Our target was Protein S100, from Neognathae.

Here is its sequence: MSTPLEDAMNTLIRIFHHYSGKEGDRYKLSKAELKELLASELTDFLSGQNDPLLVDKIMKDLDSNKDNEVDFNEFMTLVAALTVACNDFFEEQLKEEGF

And here is the minibinder we started from: SNSLVEAAREILERVKIDIERRESSKVIRSKIFGILLLVTLALLLGVSEEDRREIREILEELIDVLKEYLKREPSKRIRRAYRAIKRFYERYFN

This is the structural model for those sequences.
């Protein structure tokens, strides 16, 4: 029986490979696969962004080896940034709701 | 130049326009979160000293813009975002 933290880690791994396994290099995310992942899995956190090139800009800086794809390590850097931003941004709301 | 920092600046300039045009507080808040995400990602990936100074300026301008917004229009949604940005700024730049 896995712990909640282990379940979260396994979920991140499974989601990455679900999208990276669709076409091309099955162990890296293309731009199209990254867009699909973000649109499908992070709708609440990314809704309201209307810059059509946002993913392109993220991928450009995230793609350290310039192969136009995102490996798992780069994906986890994005997840870390999202988690930190969410934690910081919603901390005040949690206080107001009784925490 | 760092493309995430440039994107954060672009969103900030859009926020200024949105406020001027009386855009909904929901849309403005979403853009503020976008700025925070891009800045956080840039800092995690590592930035030059020049880009770090630009991030500081982006956040300072955002704080000022939101402070002026709140003088004109009470909004719990925007007040929460303002406090979050101020707290982030103090944590990483002061």
């Amino acid at each position: 029986m896995s712990t909640p933290l282990e379940d979260a880690m396994n979920t991140l791994i499974r989601i990455f490979h679900h999208y990276s396994g669709k076409e091309g290099d099955r162990y890296k995310l293309s731009k199209a696969e990254l867009k699909e992942l973000l649109a499908s899995e992070l709708t609440d956190f990314l809704s309201g962004q209307n810059d059509p090139l946002l993913v392109d800009k993220i991928m450009k800086d995230l793609d350290s080896n310039k192969d136009n794809e995102v490996d798992f390590n780069e994906f986890m850097t994005l997840v870390a940034a999202l988690t930190v931003a969410c934690n910081d941004f919603f901390e005040e709301q949690l206080k107001e709701e009784g925490f | 130049s760092n493309s995430l920092v440039e994107a954060a600046r672009e969103i900030l300039e859009r926020v200024k326009i949105d406020i001027e045009r009386r855009e909904s507080s929901k849309v403005i808040r979403s853009k503020i979160f976008g700025i925070l995400l891009l800045v956080t990602l840039a800092l995690l990936l590592g930035v030059s000293e020049e880009d770090r100074r630009e991030i500081r300026e982006i956040l300072e301008e955002l704080i000022d813009v939101l402070k002026e917004y709140l003088k004109r229009e009470p909004s719990k949604r925007i007040r929460r975002a303002y406090r979050a940005i101020k707290r982030f700024y103090e944590r990483y730049f002061n």

Every structure and every effect on binding that follows was computed, and none was measured.

## Candidate 1: R29Y

For R29Y, the computed result was essentially unaltered binding. Arg29, on the binder's second helix, had rested against the target's Phe89, and tyrosine did the same. Apparently an aromatic ring offered that partner little beyond what arginine's long side chain already supplied. The starting design remained the reference, meaning the best design so far.

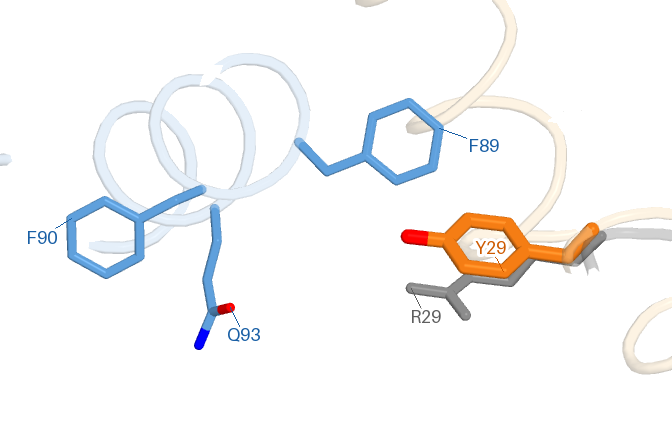
R29Y beside target Phe89, Phe90 and Gln93, with the old side chain in gray, the new one in orange and the target's residues in blue. In every panel, a dashed line is a polar contact in that particular model; only those that persist from model to model count as bonds in the text.

## Candidate 2: S3G

With S3G, the predicted interaction was largely undisturbed. In the binder's first helix, Ser3 had hydrogen bonded to target Asp61 and to the backbone of target Lys57, whereas glycine only grazed Asp61. Why so little cost? Perhaps these bonds were worth little more than the ones the same groups could make with water. The reference kept its serine.

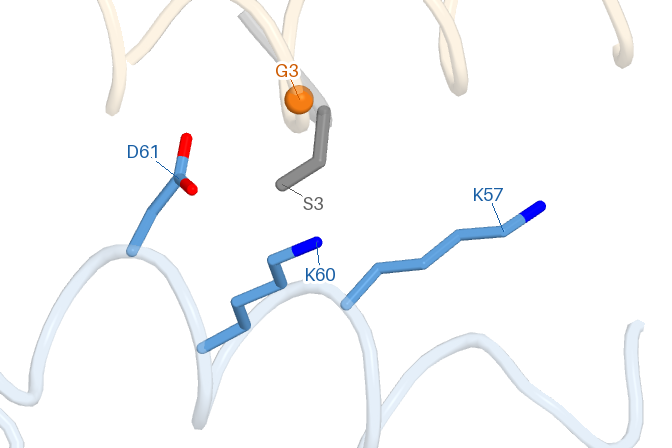
S3G shown with target Lys57, Lys60 and Asp61.

## Candidate 3: I32W

The I32W variant lost predicted affinity. Ile32, in the binder's second helix, had leaned on target Phe89. With tryptophan there, the binder could not be placed reliably on the target, so we had no new contacts to inspect. The large double ring may simply have needed more room than the site allowed, and it was not kept.

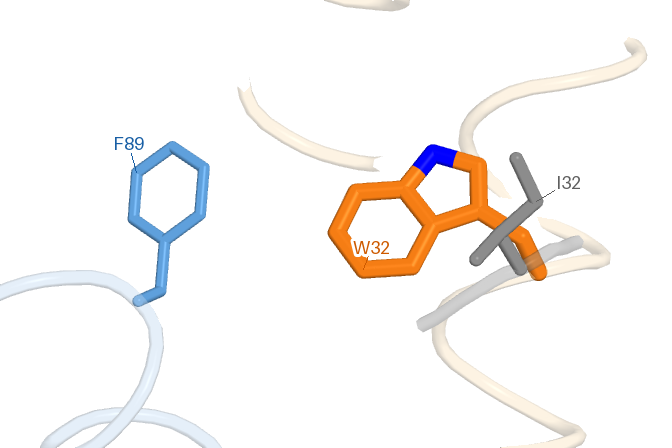
I32W shown with target Phe89.

## Candidate 4: A84Y

A84Y seemed, in the model, to hurt binding. Ala84 had also touched target Phe89, this time from the binder's fourth helix, and the tyrosine version gave no trustworthy arrangement of the complex. A plausible reading is that a space suited to a methyl group could not take a whole phenol ring. The reference stayed as it was.

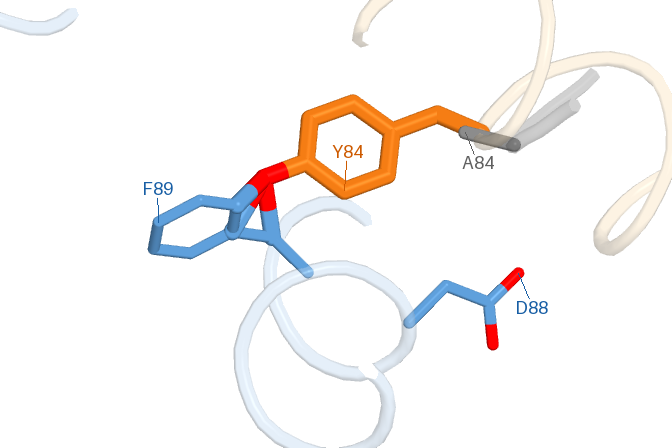
A84Y shown with target Asp88 and Phe89.

## Candidate 5: R87K

Variant R87K came out about level in predicted affinity. Arg87, on the binder's fourth helix, had formed a salt bridge with target Glu92, and lysine formed one with the neighboring Glu91. The positive charge still found an acidic partner, which probably explains the even trade. The substitution was not carried forward.

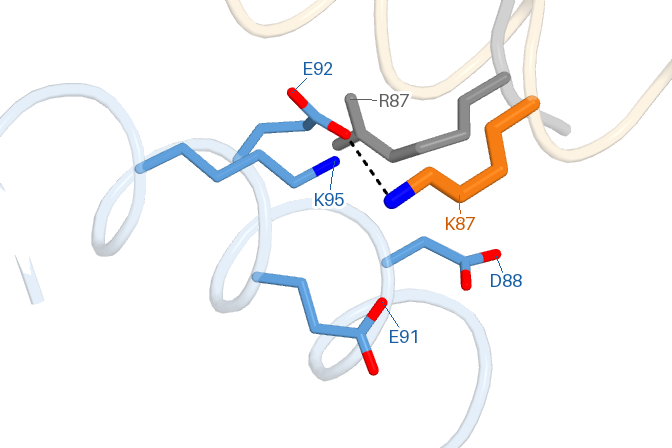
R87K near target Asp88, Glu91, Glu92 and Lys95.

## Candidate 6: R29M

The calculation for R29M returned much the same binding, and the reference held. Methionine lay against target Phe89, just as arginine and tyrosine had at this second-helix position. So a charged, an aromatic and a flexible nonpolar side chain all served about equally, suggesting that the charge on binder Arg29 was dispensable.

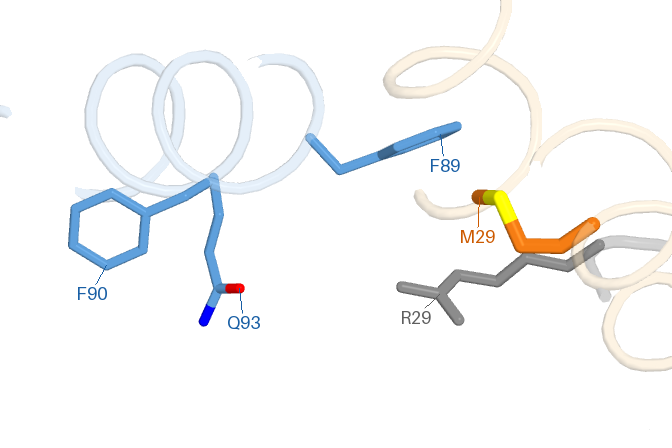
R29M beside target Phe89, Phe90 and Gln93.

## Candidate 7: L36I

L36I left the modelled interaction about where it was. Leu36, in the binder's second helix, had touched target Ala85 and Phe89. Isoleucine, the same size but branched closer to the backbone, kept only Ala85. Other binder residues still covered Phe89, which may be why the loss went unfelt. Leucine stayed.

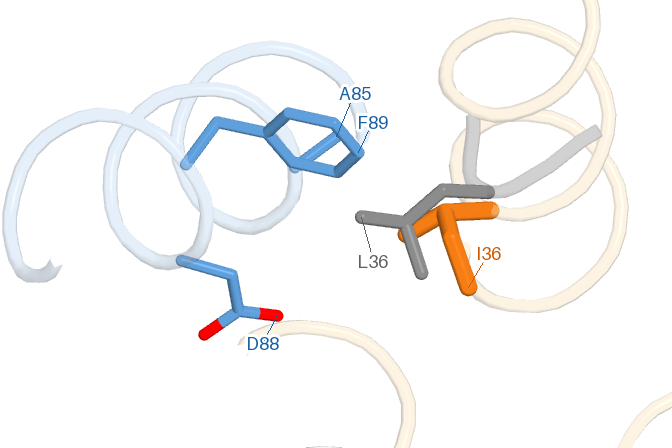
L36I shown with target Ala85, Asp88 and Phe89.

## Candidate 8: F33A

The binder carrying F33A was predicted to lose affinity. From the second helix, Phe33 had spread across target Ala85, Cys86 and Phe89. Alanine touched target Phe45 and Phe89, giving up Ala85 and Cys86. Elsewhere, binder Ala84 picked up target Asp88, while binder Ile32 came away from Phe89. Most likely a methyl group could not replace the nonpolar surface that the ring had buried. The reference kept Phe33.

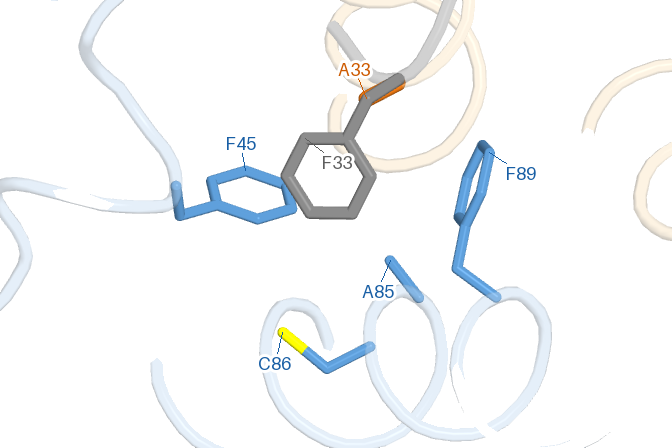
F33A among target Phe45, Ala85, Cys86 and Phe89.

## Candidate 9: L37K

As far as the prediction went, L37K seemed not to matter. Leu37, on the binder's second helix, had sat against target Ala81 and Leu82. Lysine met target Phe45, Leu82 and Ala85, and binder Ile32 lost touch with target Phe89. You might expect a charge to be costly in such oily company. But lysine has a long hydrocarbon stem, which may have done the packing while its tip stayed within reach of water. The reference was unchanged.

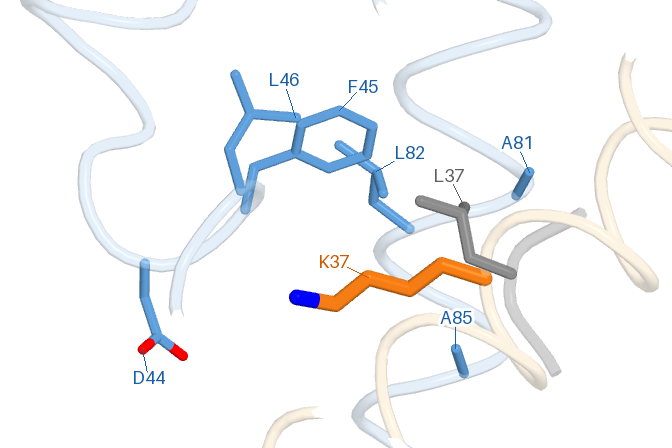
L37K among target Asp44, Phe45, Leu46, Ala81, Leu82 and Ala85.

## Candidate 10: F88Y

For variant F88Y, the prediction was near parity. Phe88, in the binder's fourth helix, had only brushed target Asp88, and tyrosine made similarly glancing contact with target Val84 and Asp88. The added hydroxyl apparently found nothing useful to do at this fringe of the interface, and it was not retained.

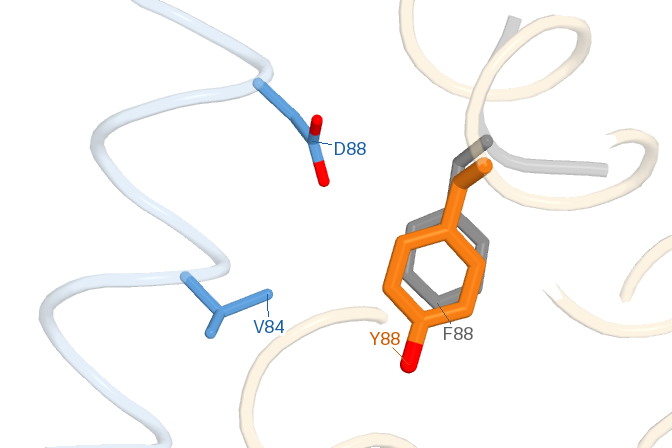
F88Y near target Val84 and Asp88.

## Candidate 11: L41D

Weaker binding was computed for L41D. Leu41, on the binder's second helix, had nestled among target Thr77, Leu78 and Ala81. With aspartate, the model could not settle on a dependable complex. Burying a short, charged side chain means stripping away its water, and this largely nonpolar patch presumably offered nothing in return. Leu41 stayed in the reference.

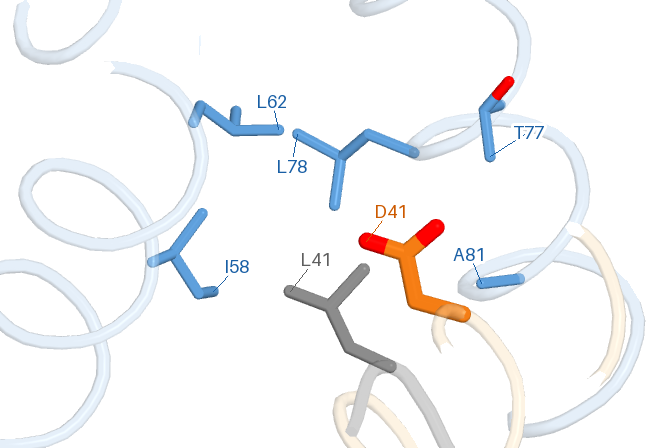
L41D shown with target Ile58, Leu62, Thr77, Leu78 and Ala81.

## Candidate 12: L38Q

L38Q undermined the predicted interaction and was set aside. Leu38, also in the binder's second helix, had been in contact with target Leu54, and with glutamine the binder's placement became uncertain. A polar amide is a poor partner for leucine, so the lost hydrophobic contact is a reasonable suspect, although an effect on the binder's own fold could not be excluded.

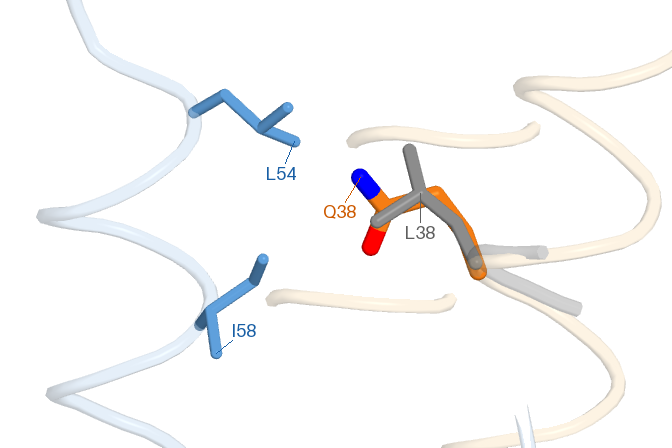
L38Q shown with target Leu54 and Ile58.

## Candidate 13: L44F

The L44F variant gained predicted affinity. Leu44, further along the binder's second helix, had covered target Ala80 and Ala81. Phenylalanine kept both and extended to target Val84. Alanines leave a low, nonpolar stretch on a helix, and the broader ring probably covered it more fully. The gain came even though binder Arg80 stopped packing against target Gln93 and Glu96. This candidate became the reference.

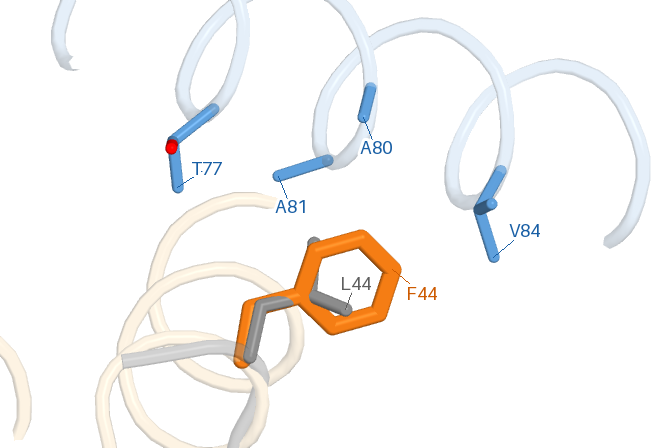
L44F beside target Thr77, Ala80, Ala81 and Val84.

## Candidate 14: R14Q

R14Q, made on top of L44F, appeared to make no real difference to computed binding. Neither arginine nor glutamine at this position in the binder's first helix held a consistent contact with the target, so there was apparently little to lose or gain. The reference kept Arg14.

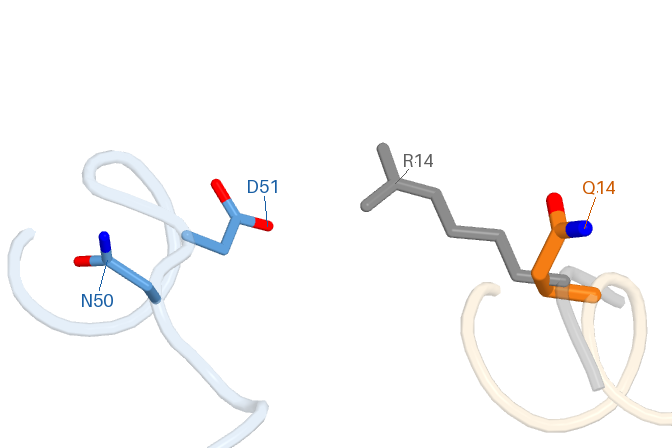
R14Q shown with target Asn50 and Asp51.

## Candidate 15: L37F

Variant L37F brought a predicted gain in affinity. In the current reference, binder Leu37 had touched target Ala81, Leu82 and Ala85. Phenylalanine let go of Ala85 but held the others, and it also reached target Leu46, Ile58 and Leu78. Around it, binder Phe33 gained target Leu82 and binder Arg80 regained target Gln93, while binder Arg87 lost a salt bridge to target Glu91.

Remember that lysine at this second-helix position had merely matched leucine. The likely lesson is that the target had a hydrophobic recess here which neither chain filled as well as the ring did. L37F joined L44F in the reference.

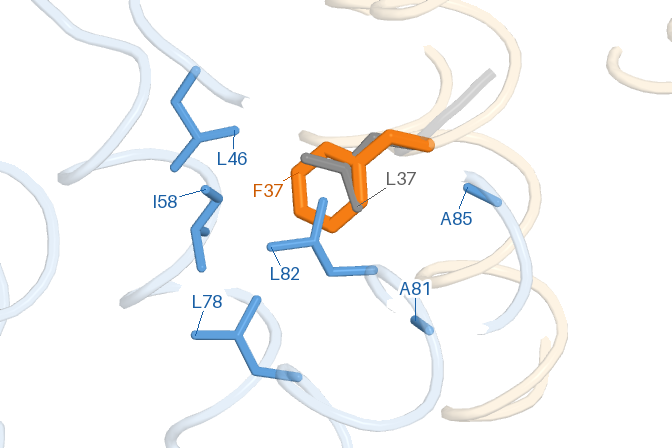
L37F among target Leu46, Ile58, Leu78, Ala81, Leu82 and Ala85.

## Candidate 16: F33M

Computed binding for F33M was roughly unaltered. By now Phe33, on the binder's second helix, lay against target Phe45, Leu82, Ala85, Cys86, Phe89 and Phe90, of which methionine retained Ala85, Cys86 and Phe89. Meanwhile, binder Leu36 gained target Asp88, binder Phe37 gained target Phe45, and binder Arg79 formed a salt bridge with target Glu96, though binder Leu41 lost target Leu78.

Set beside the earlier alanine, this suggested that the position needed nonpolar bulk without strictly needing a ring. The reference kept phenylalanine.

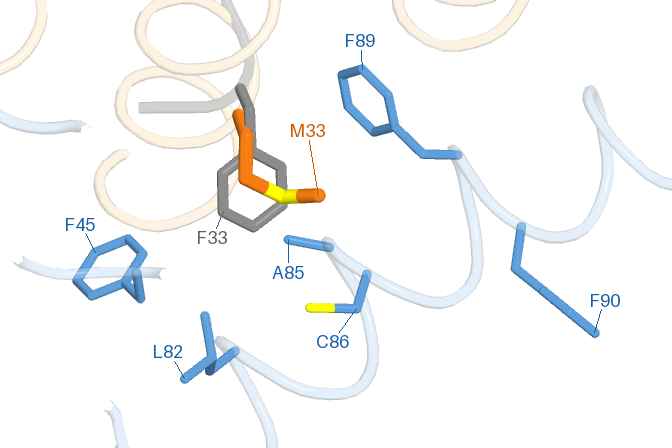
F33M among target Phe45, Leu82, Ala85, Cys86, Phe89 and Phe90.

## Candidate 17: A84V

A84V reinforced the modelled interaction. On the binder's fourth helix, Ala84 had reached only target Phe89, whereas valine also met target Asp88 and Glu92. Binder Arg80 recovered its packing against target Glu96, and binder Ile32 slipped off target Phe89. Since tyrosine here had been predicted to weaken binding, size looked like the deciding factor: valine plausibly filled a small gap that tyrosine overfilled. The substitution was carried into the reference.

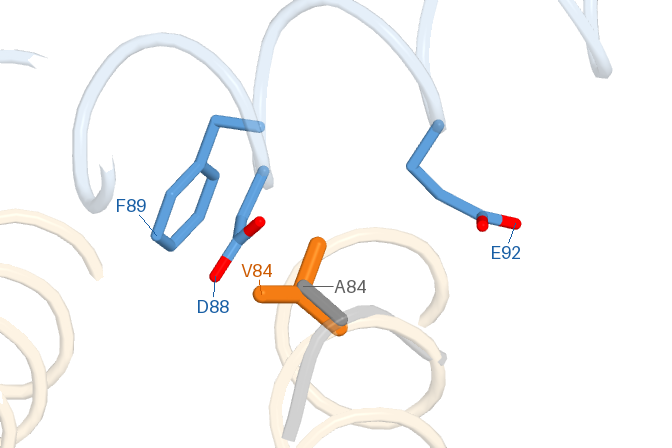
A84V beside target Asp88, Phe89 and Glu92.

## The resulting design

That left the best design overall, which combined L44F, L37F and A84V and was predicted to bind far better than the starting one.

Here is its sequence: SNSLVEAAREILERVKIDIERRESSKVIRSKIFGILFLVTLALFLGVSEEDRREIREILEELIDVLKEYLKREPSKRIRRAYRVIKRFYERYFN

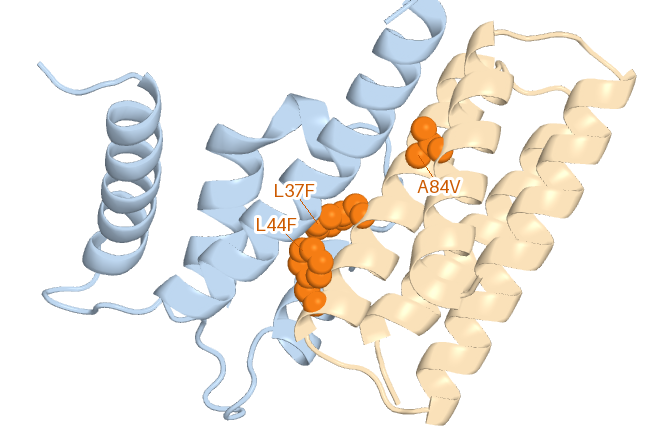
The whole final complex, with the target in pale blue, the binder in pale orange and the side chains changed by L37F, L44F and A84V as orange spheres.

## What this target wanted

So what should you take away? Above all, the predictions favored a continuous hydrophobic face on the binder's second helix. Phenylalanine was preferred at position 37, reaching toward target Leu46, Ile58 and Leu78, and at position 44, over target Ala80, Ala81 and Val84. Position 33 called for a sizable nonpolar side chain, phenylalanine or methionine, against target Ala85, Cys86 and Phe89. Binder Leu38 and Leu41 were worth preserving, facing target Leu54 and the patch around Leu78, respectively.

Beside target Phe89, the predictions favored moderate size, with valine at binder position 84 and isoleucine kept at 32. Nearby, binder Arg80, Arg87 and Arg91 paired with the target's acidic stretch of Asp88, Glu91, Glu92 and Glu96, although no candidate removed those charges to test their worth. Binder positions 3, 14, 29, 36, 87 and 88 tolerated the substitutions tried without benefiting from them.

The things to avoid, by these predictions, were aspartate or glutamine in place of the leucines at 41 and 38, respectively, trimming position 33 to alanine, and large aromatic rings at 32 or 84. Added nonpolar bulk was favored where the target appeared to have room for it.